# Mutating a nanobody against a cyanobacterial toxin

The target is a toxin from Cyanobacteriota, or possibly one domain of it: MNFEWDEQKNELNISKHGFDFADAYRVFQLPIAVELDERNDYGEDRWIGIGLLDGRIVVIVYTEPDDKTIRIISLRKALTHERKRYEQYLKNRLV

The starting binder is a nanobody (VHH): QVQLVESGGGLVQPGGSLRLSCAASGFRLSGYAMNWVRQPPGKGLEWVSGIGIILGITTYADSVEGRFTIIRDNDKKMVYLQMTSLKTEDTAVYYCAREKVRLWGDNYLVYDVEGQGTQVTVSS

In silico complex, binder last:
Amino acid sequence: MNFEWDEQKNELNISKHGFDFADAYRVFQLPIAVELDERNDYGEDRWIGIGLLDGRIVVIVYTEPDDKTIRIISLRKALTHERKRYEQYLKNRLV
Amino acid sequence: QVQLVESGGGLVQPGGSLRLSCAASGFRLSGYAMNWVRQPPGKGLEWVSGIGIILGITTYADSVEGRFTIIRDNDKKMVYLQMTSLKTEDTAVYYCAREKVRLWGDNYLVYDVEGQGTQVTVSS
């Protein structure tokens, strides 16, 4: 599985949110609740996920350009309602 | 059309081993958390094991941890359940299920696609 991103967007993400897309792969190594964005972008599925990175609940936005590639769009700390949703997901999904 | 088909069930003795297979079609397997659930005779569904999206964290029910292994092959579109040290209590119909989550709303977790199941019988 290959991870990619726009480096200029990553620099903005680090400055704005304090998260480096280079660490994003670790979000996928732990339980993550994902939903497909149902707005159609032609030829590209966009996913929104809530997961864990370094003990913090985070929101990650990503696309799948092909079966072996994940493109990171955004990575930030979860808002209160997003954290509560993730905690509910974990409670009803066995660890 | 999205479809899951389980296979590999059978009759085994206690202490034996068996590998279940789940053939997936109609969707990108790596994009969904996948689970094995089972239904023992006369009982409700019991979650057995799951594998997460993409890099695939594996999780197990306490009753099978250390004995069962979930495996995903995205290229072949297959999910496996490798079972070892089987016990009579493992007798059940085993189902492969695709996880769907709603980040908003009430039904936060469902299995939106399930196969027809494969029978595992563990007896002397």

On one side of the site, target Met1, Phe3, Phe28, Ile32, Val34 and Ile70 form a nonpolar patch, bordered by acidic Glu64 and Asp67. On the other, a target strand carrying Glu35 lies near a helix that presents Arg85, Gln88, Tyr89 and Arg93. Residues are numbered sequentially along each chain, without an antibody numbering scheme.

Every structure and outcome here comes from a structure prediction model, and none has been tested experimentally. Each design mutates the running best, which at first is the starting nanobody.

## Design 1

Problem: What does Gly31Ser + Leu103Tyr do to the starting nanobody?

Solution: The pair is predicted to bind worse, and the start remains the running best. Binder Leu103 lies against target Glu35, Ile48 and Ile50, with backbone hydrogen bonds to Glu35 and Arg85, while binder Gly31 only grazes the surface. The variant cannot be placed reliably. Tyrosine may be too bulky here, but the two mutations are not separated.

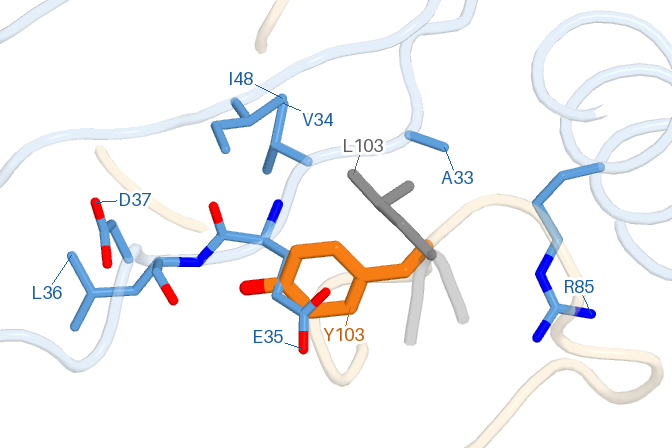
Leu103Tyr is overlaid on the earlier pose, with the old side chain gray, the new one orange, and target residues including Glu35, Ile48 and Arg85 blue. The close-ups each come from a single predicted structure, whose polar contacts are dashed; only those that persist from model to model count as bonds in the text.

## Design 2

Problem: How does Gly105Ala + Tyr108Leu fare opposite the target helix?

Solution: This design is predicted to bind better and becomes the running best. Binder Ala105 keeps the backbone hydrogen bond to target Arg85, and Leu108 adds target Tyr89 to tyrosine's contacts with Arg85 and Gln88. Binder Trp104 gains target Glu82 and Arg85, although Leu103 leaves target Ile48 and Leu109 leaves target Arg93. The loop may sit more snugly on the helix, through either mutation or both.

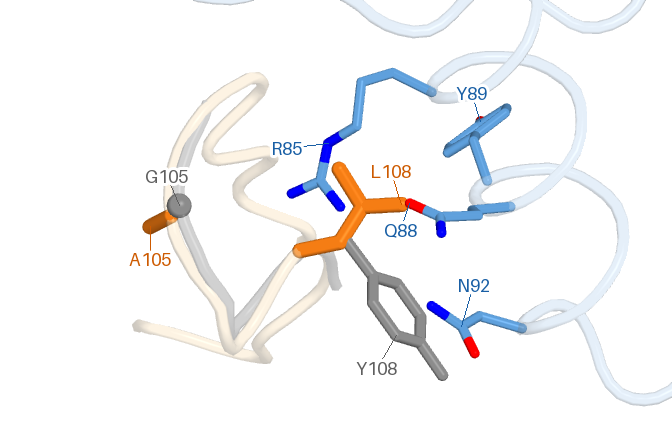
Gly105Ala + Tyr108Leu appears beside target Arg85, Gln88, Tyr89 and Asn92.

## Design 3

Problem: Leu103Arg puts a positive charge near target Glu35. What follows?

Solution: Predicted binding is far worse, so leucine stays. It rests on target Glu35 and Ile50, whereas the arginine variant has no dependable pose. This partly nonpolar spot probably accommodates a long, charged side chain poorly, even with an acid nearby.

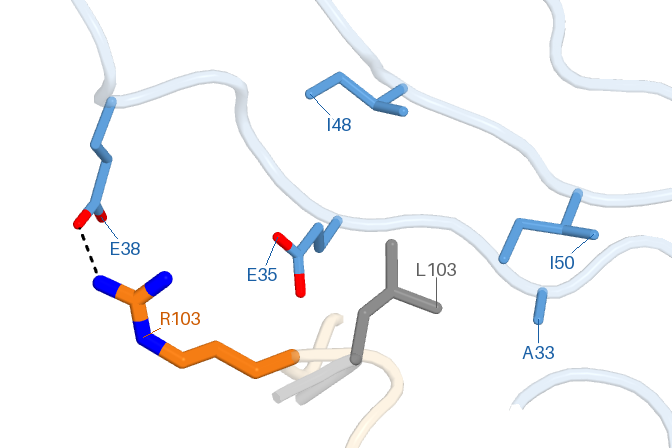
Leu103Arg is shown with target Glu35, Ile48 and Ile50.

## Design 4

Problem: What is the effect of Arg28Glu + Leu103Asn?

Solution: The variant is predicted to bind far worse and is dropped. Binder Arg28 forms salt bridges with target Glu64 and Asp67, which glutamate could repel, and asparagine offers target Ile50 a polar group in place of leucine's hydrocarbon. With no trustworthy pose for the variant, both explanations remain inferences.

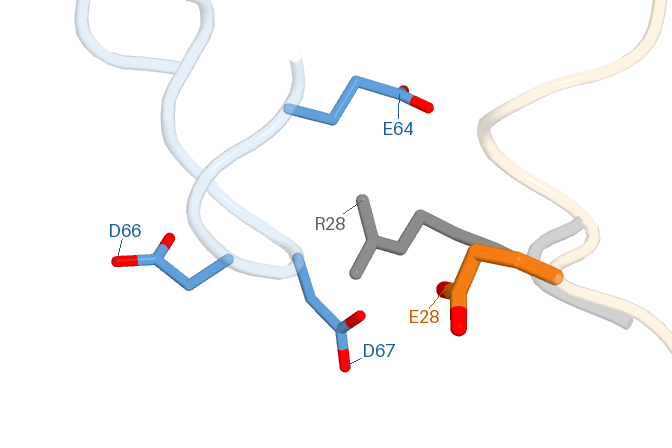
Arg28Glu is superimposed on the earlier pose near target Glu64, Asp66 and Asp67.

## Design 5

Problem: How does Ala105Asp, an acid next to target Arg85, compare?

Solution: It is predicted to bind about the same, and alanine is retained. Both residues hydrogen-bond to target Arg85 through their backbone, and no salt bridge appears. A main-chain contact plausibly depends little on this side chain.

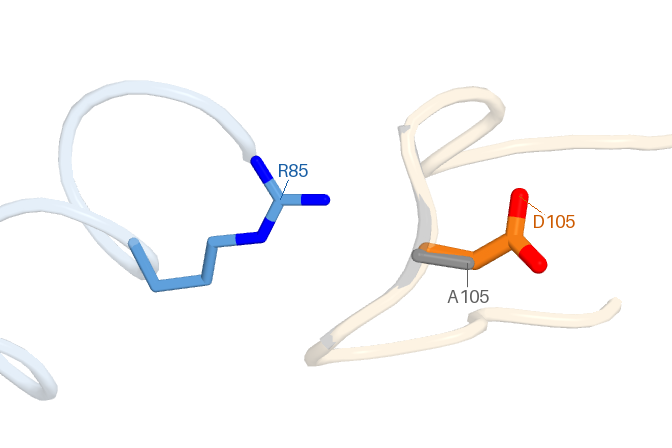
Ala105Asp is drawn next to target Arg85.

## Design 6

Problem: What happens when Leu55Val shortens a side chain at the nonpolar patch?

Solution: Predicted binding is essentially unchanged, so leucine remains. Valine reaches the same target residues, Phe28 and Gln29, and apparently supplies enough nonpolar surface to substitute.

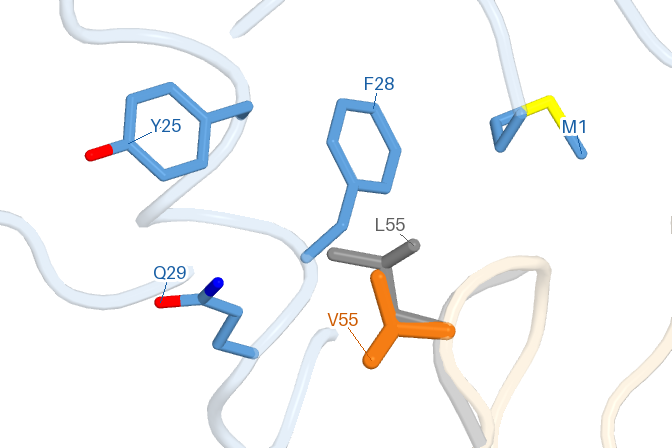
Leu55Val is shown among target Met1, Tyr25, Phe28 and Gln29.

## Design 7

Problem: Where does Arg28Asn + Leu109Val stand against the running best?

Solution: It is predicted to bind better, and both mutations carry forward. Binder Asn28 trades arginine's salt bridges for a hydrogen bond to target Glu64 and contact with Asp67. Binder Val109 settles against target Tyr89 and Leu94, where leucine only brushed Tyr89 and Asn92. Either mutation could be responsible, but those salt bridges appear dispensable.

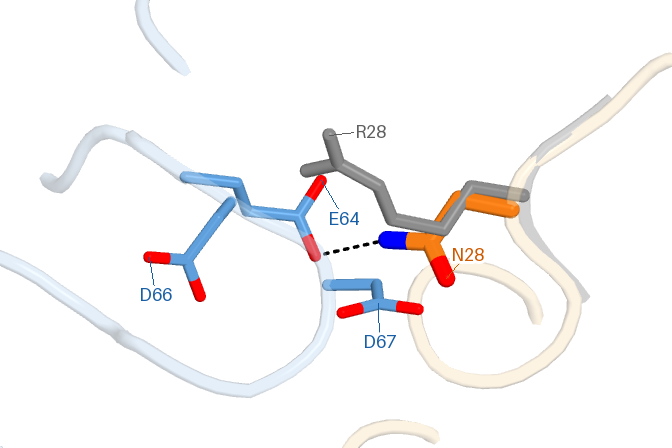
Arg28Asn faces target Glu64, Asp66 and Asp67.

## Design 8

Problem: What comes of making the binder more polar with Ile54Arg + Gly56Gln?

Solution: The result is predicted to bind worse and is set aside. Binder Arg54 keeps target Met1 and Ile70 and gains a salt bridge to Glu64, but loses Phe28. Binder Asn28 no longer bonds to target Glu64, and Gln56 finds no lasting partner where glycine skimmed target Phe28. The new charge pair may not repay the lost nonpolar packing.

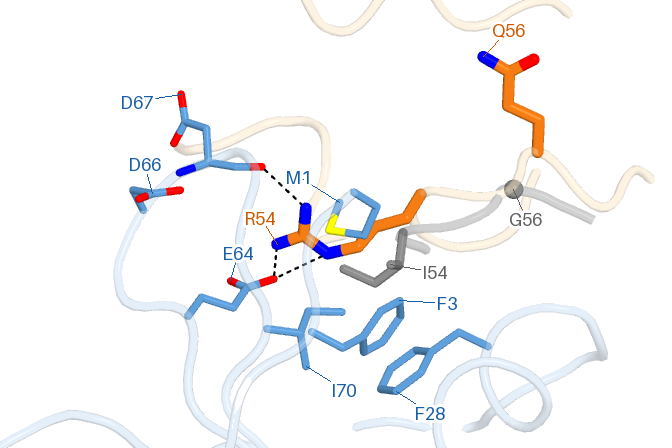
Ile54Arg + Gly56Gln appears with target Met1, Phe28, Glu64 and Ile70.

## Design 9

Problem: Ile57Ala trims a side chain facing a target loop. How does the prediction respond?

Solution: The alanine variant is predicted to bind better and takes over as the running best. Like isoleucine, it touches target Leu30 and Pro31. Elsewhere, binder Trp47 gains contact with target Arg93 and binder Glu99 with target Tyr89, while binder Asn28 loses its hydrogen bond. A small shift in seating is possible, but the local contacts do not explain the gain.

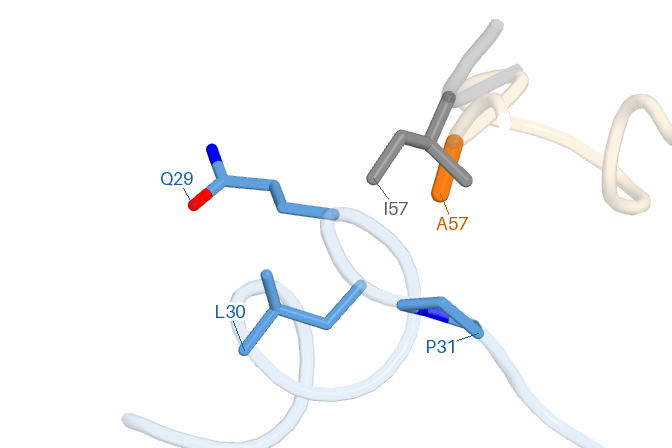
Ile57Ala lies beside target Gln29, Leu30 and Pro31.

## Design 10

Problem: What does Ile53Pro do in the binder loop covering the nonpolar patch?

Solution: Predicted binding is far better, and proline is carried forward. It holds target Ile32 and Val34 but gives up Phe28. Binder Ile54 now reaches target Phe3, Leu55 exchanges target Gln29 for Tyr25, and binder Asn28 regains its bond to target Glu64. Proline restricts the backbone, which may hold its neighbours in a shape that suits the patch.

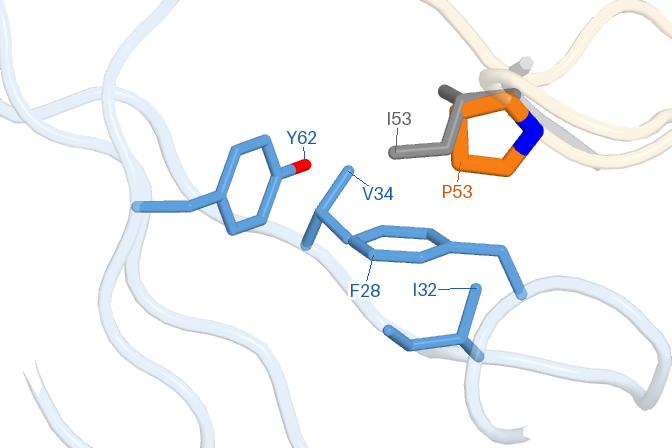
Ile53Pro is shown with target Phe28, Ile32, Val34 and Tyr62.

## Design 11

Problem: How do the two new charges of Val101Lys + Leu108Glu fare?

Solution: Together they are predicted to bind far worse, and neither is kept. Binder Val101 and Leu108 both lean on target Tyr89. Lys101 turns instead to target Val34 and Trp47 and pairs with Glu64, while binder Glu108 scarcely reaches target Asn92. Binder Arg102 also loses its backbone bond to target Arg85. Stripping the nonpolar cover from the helix is a likely cause.

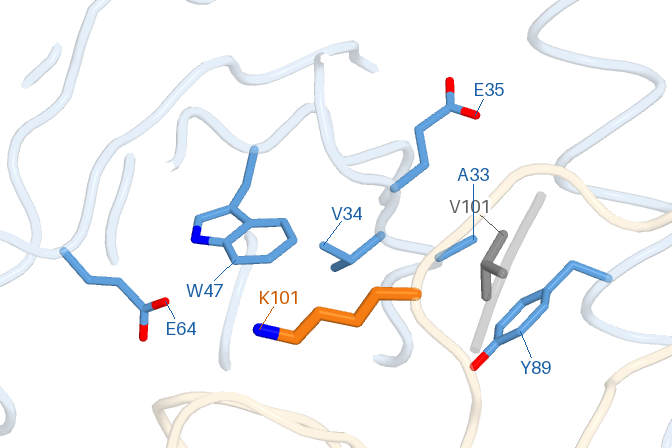
Val101Lys is drawn among target Ala33, Val34, Trp47, Glu64 and Tyr89.

## Design 12

Problem: What results from adding aromatic rings with Leu55Tyr + Glu99Tyr?

Solution: This design is predicted to bind far worse, leaving the running best in place. Binder Tyr55 keeps leucine's partners and adds target Gln29. Binder Tyr99 touches target Leu94 but lacks glutamate's hydrogen bond to Tyr89, and binder Ile54, Trp104 and Tyr111 lose contacts too. Position 99 looks the likelier cause, though it is not tested alone.

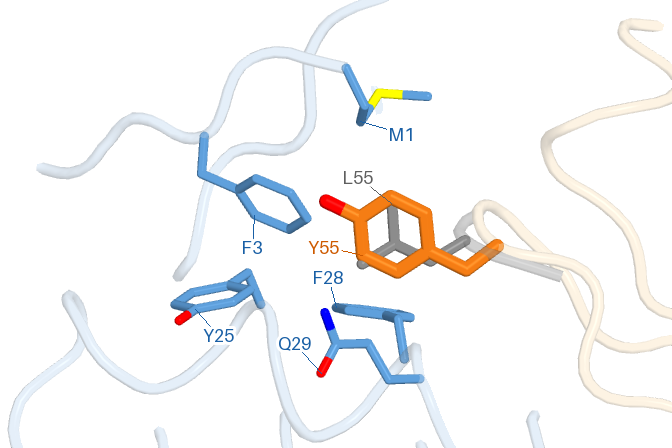
Leu55Tyr appears against target Met1, Phe3, Tyr25, Phe28 and Gln29.

## Design 13

Problem: How does Gly31Ser + Ala57Val compare with the running best?

Solution: The two designs are predicted to bind about equally, so nothing is adopted. Where glycine hardly made contact, Ser31 meets target Trp47 and hydrogen-bonds to Glu64, but binder Asn28 loses its own bond to that acid. Binder Val57 adds target Gln29. Gains and losses may cancel, and the tolerance of serine here points to Leu103Tyr as the likelier liability in design 1.

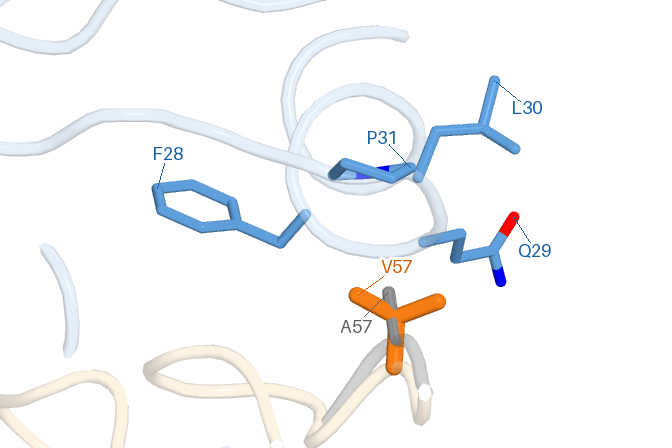
Ala57Val is shown near target Phe28, Gln29, Leu30 and Pro31.

## Design 14

Problem: What happens when Ile54Leu moves a side-chain branch point?

Solution: Predicted binding holds about level, and isoleucine stays. Leucine retains target Met1, Phe28 and Ile70 and swaps Phe3 for Tyr62. The patch seems to accept either shape of medium-sized aliphatic residue.

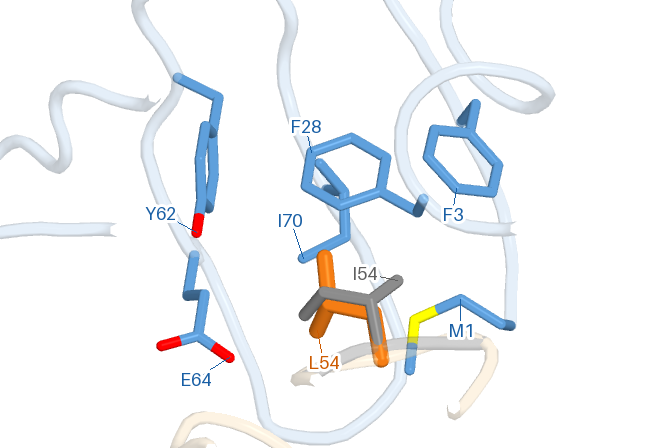
Ile54Leu sits among target Met1, Phe3, Phe28, Tyr62 and Ile70.

## Design 15

Problem: How does the nonpolar patch respond to Pro53Tyr + Ile54Trp?

Solution: The pair is predicted to bind far worse and is discarded. Binder Tyr53 still touches target Ile32 and Val34, but Trp54 leaves target Phe3 and extends to Glu64 and Asp67. Binder Leu55 loses target Phe3 and Tyr25. Extra bulk, the loss of proline's constraint, or both may unseat the loop.

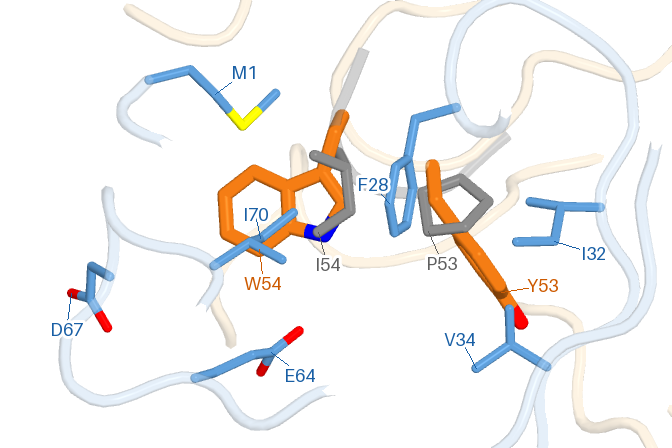
Pro53Tyr + Ile54Trp is drawn with target Phe28, Ile32, Val34, Glu64 and Asp67.

## Design 16

Problem: What is the effect of Pro53Gly?

Solution: With glycine, the nanobody is predicted to bind worse, so proline remains. Position 53 no longer holds target Ile32 or Val34, and binder Leu55 slips off target Tyr25. Glycine has no side chain to pack and loosens the backbone, which suggests that proline supplies both contact and shape.

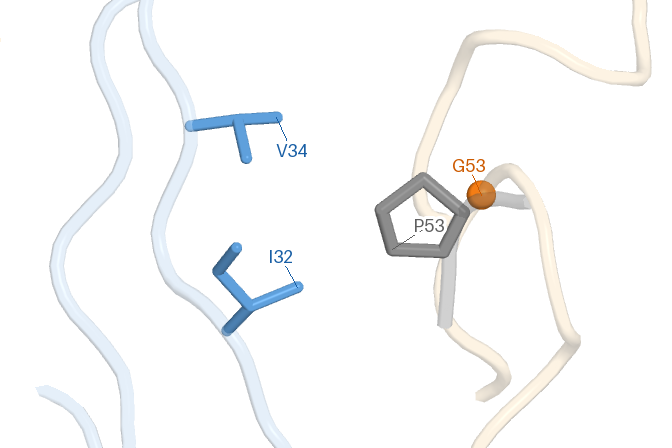
Pro53Gly appears opposite target Ile32 and Val34.

## Design 17

Problem: How does Asn28Gln + Gly31Arg fare at the target's acidic border?

Solution: It is predicted to bind much as before and is not taken up. Binder Gln28 hydrogen-bonds to target Asp67 in place of Glu64, and binder Arg31 forms a salt bridge with target Glu64, which glycine only grazed. Such charge pairs compete with water, perhaps leaving little net benefit.

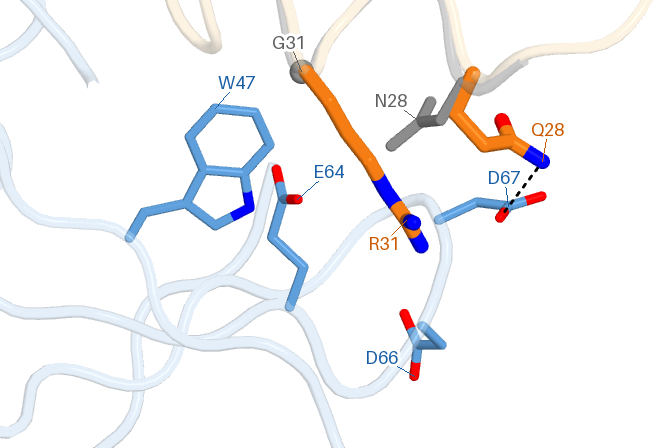
Asn28Gln + Gly31Arg is shown with target Trp47, Glu64, Asp66 and Asp67.

## Design 18

Problem: What does the larger side chain of Ala57Phe do?

Solution: Predicted binding is about the same, and alanine is kept. Phenylalanine adds target Gln29 to Leu30 and Pro31, while binder Thr59 loses target Arg93 and binder Arg102 loses its backbone bond to target Arg85. Since a large ring is tolerated, size alone is unlikely to explain alanine's advantage over isoleucine.

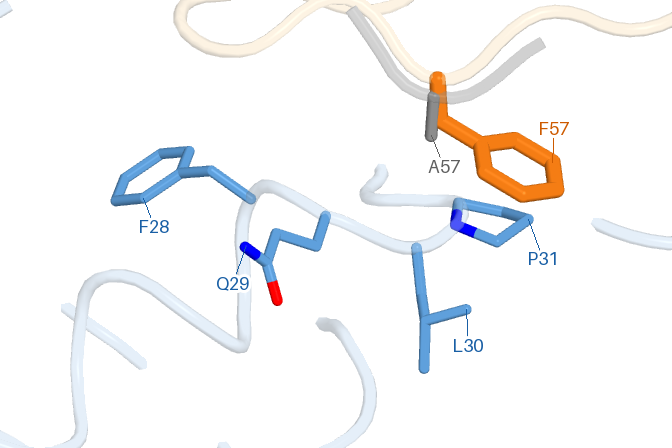
Ala57Phe lies alongside target Phe28, Gln29, Leu30 and Pro31.

## Design 19

Problem: What follows when Tyr111Asp places an acid near target Arg93?

Solution: The variant is predicted to bind about as well, so tyrosine stays. Binder Tyr111 bonds to the backbone of target Arg93 and rests on Val95. Aspartate instead forms a salt bridge with that arginine, as binder Glu99 now does, while binder Thr59 loses its hold on it. The exchange appears roughly even.

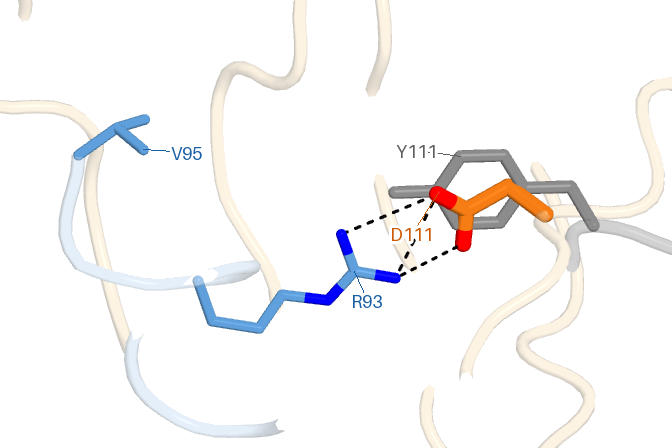
Tyr111Asp is drawn beside target Arg93 and Val95.

## The overall best design

Design 10 ranks highest and is predicted to bind far better than the start, with a confidently modelled interface. It carries Arg28Asn + Ile53Pro + Ile57Ala + Gly105Ala + Tyr108Leu + Leu109Val.

Its sequence is: QVQLVESGGGLVQPGGSLRLSCAASGFNLSGYAMNWVRQPPGKGLEWVSGIGPILGATTYADSVEGRFTIIRDNDKKMVYLQMTSLKTEDTAVYYCAREKVRLWADNLVVYDVEGQGTQVTVSS

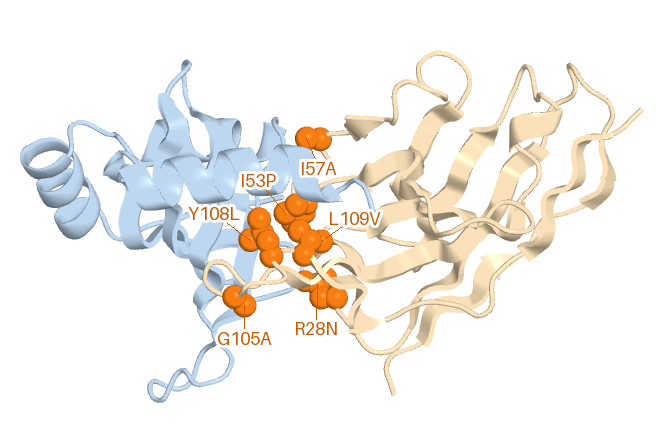
The whole final complex shows the target in pale blue and the binder in pale orange, with side chains that differ from the start as orange spheres.

## What this target wants from a binder

At the nonpolar patch, the predictions favor proline at binder position 53, against target Ile32 and Val34, followed by medium-sized aliphatic residues at 54 and 55 around target Phe28. At binder position 57 they prefer alanine to isoleucine, although phenylalanine does about as well as alanine.

Across the site, they favor binder Leu103 on target Glu35 and Ile50, binder Trp104 on the helix, and backbone hydrogen bonds from that loop to target Arg85. Target Tyr89 is best served by aliphatic residues at binder positions 101, 108 and 109, with a hydrogen bond from binder Glu99. Neutral asparagine suffices at 28, and positions 31, 105 and 111 allow some variety.

The predictions disfavor arginine at binder position 103 and glycine at 53. On the less direct evidence of paired mutations, they also disfavor tyrosine or asparagine at 103, large aromatics at 53, 54 or 99, and charges at 54, 101 or 108. No design that adds a salt bridge improves predicted binding, so nonpolar fit and loop shape appear to matter more here than extra charge pairs.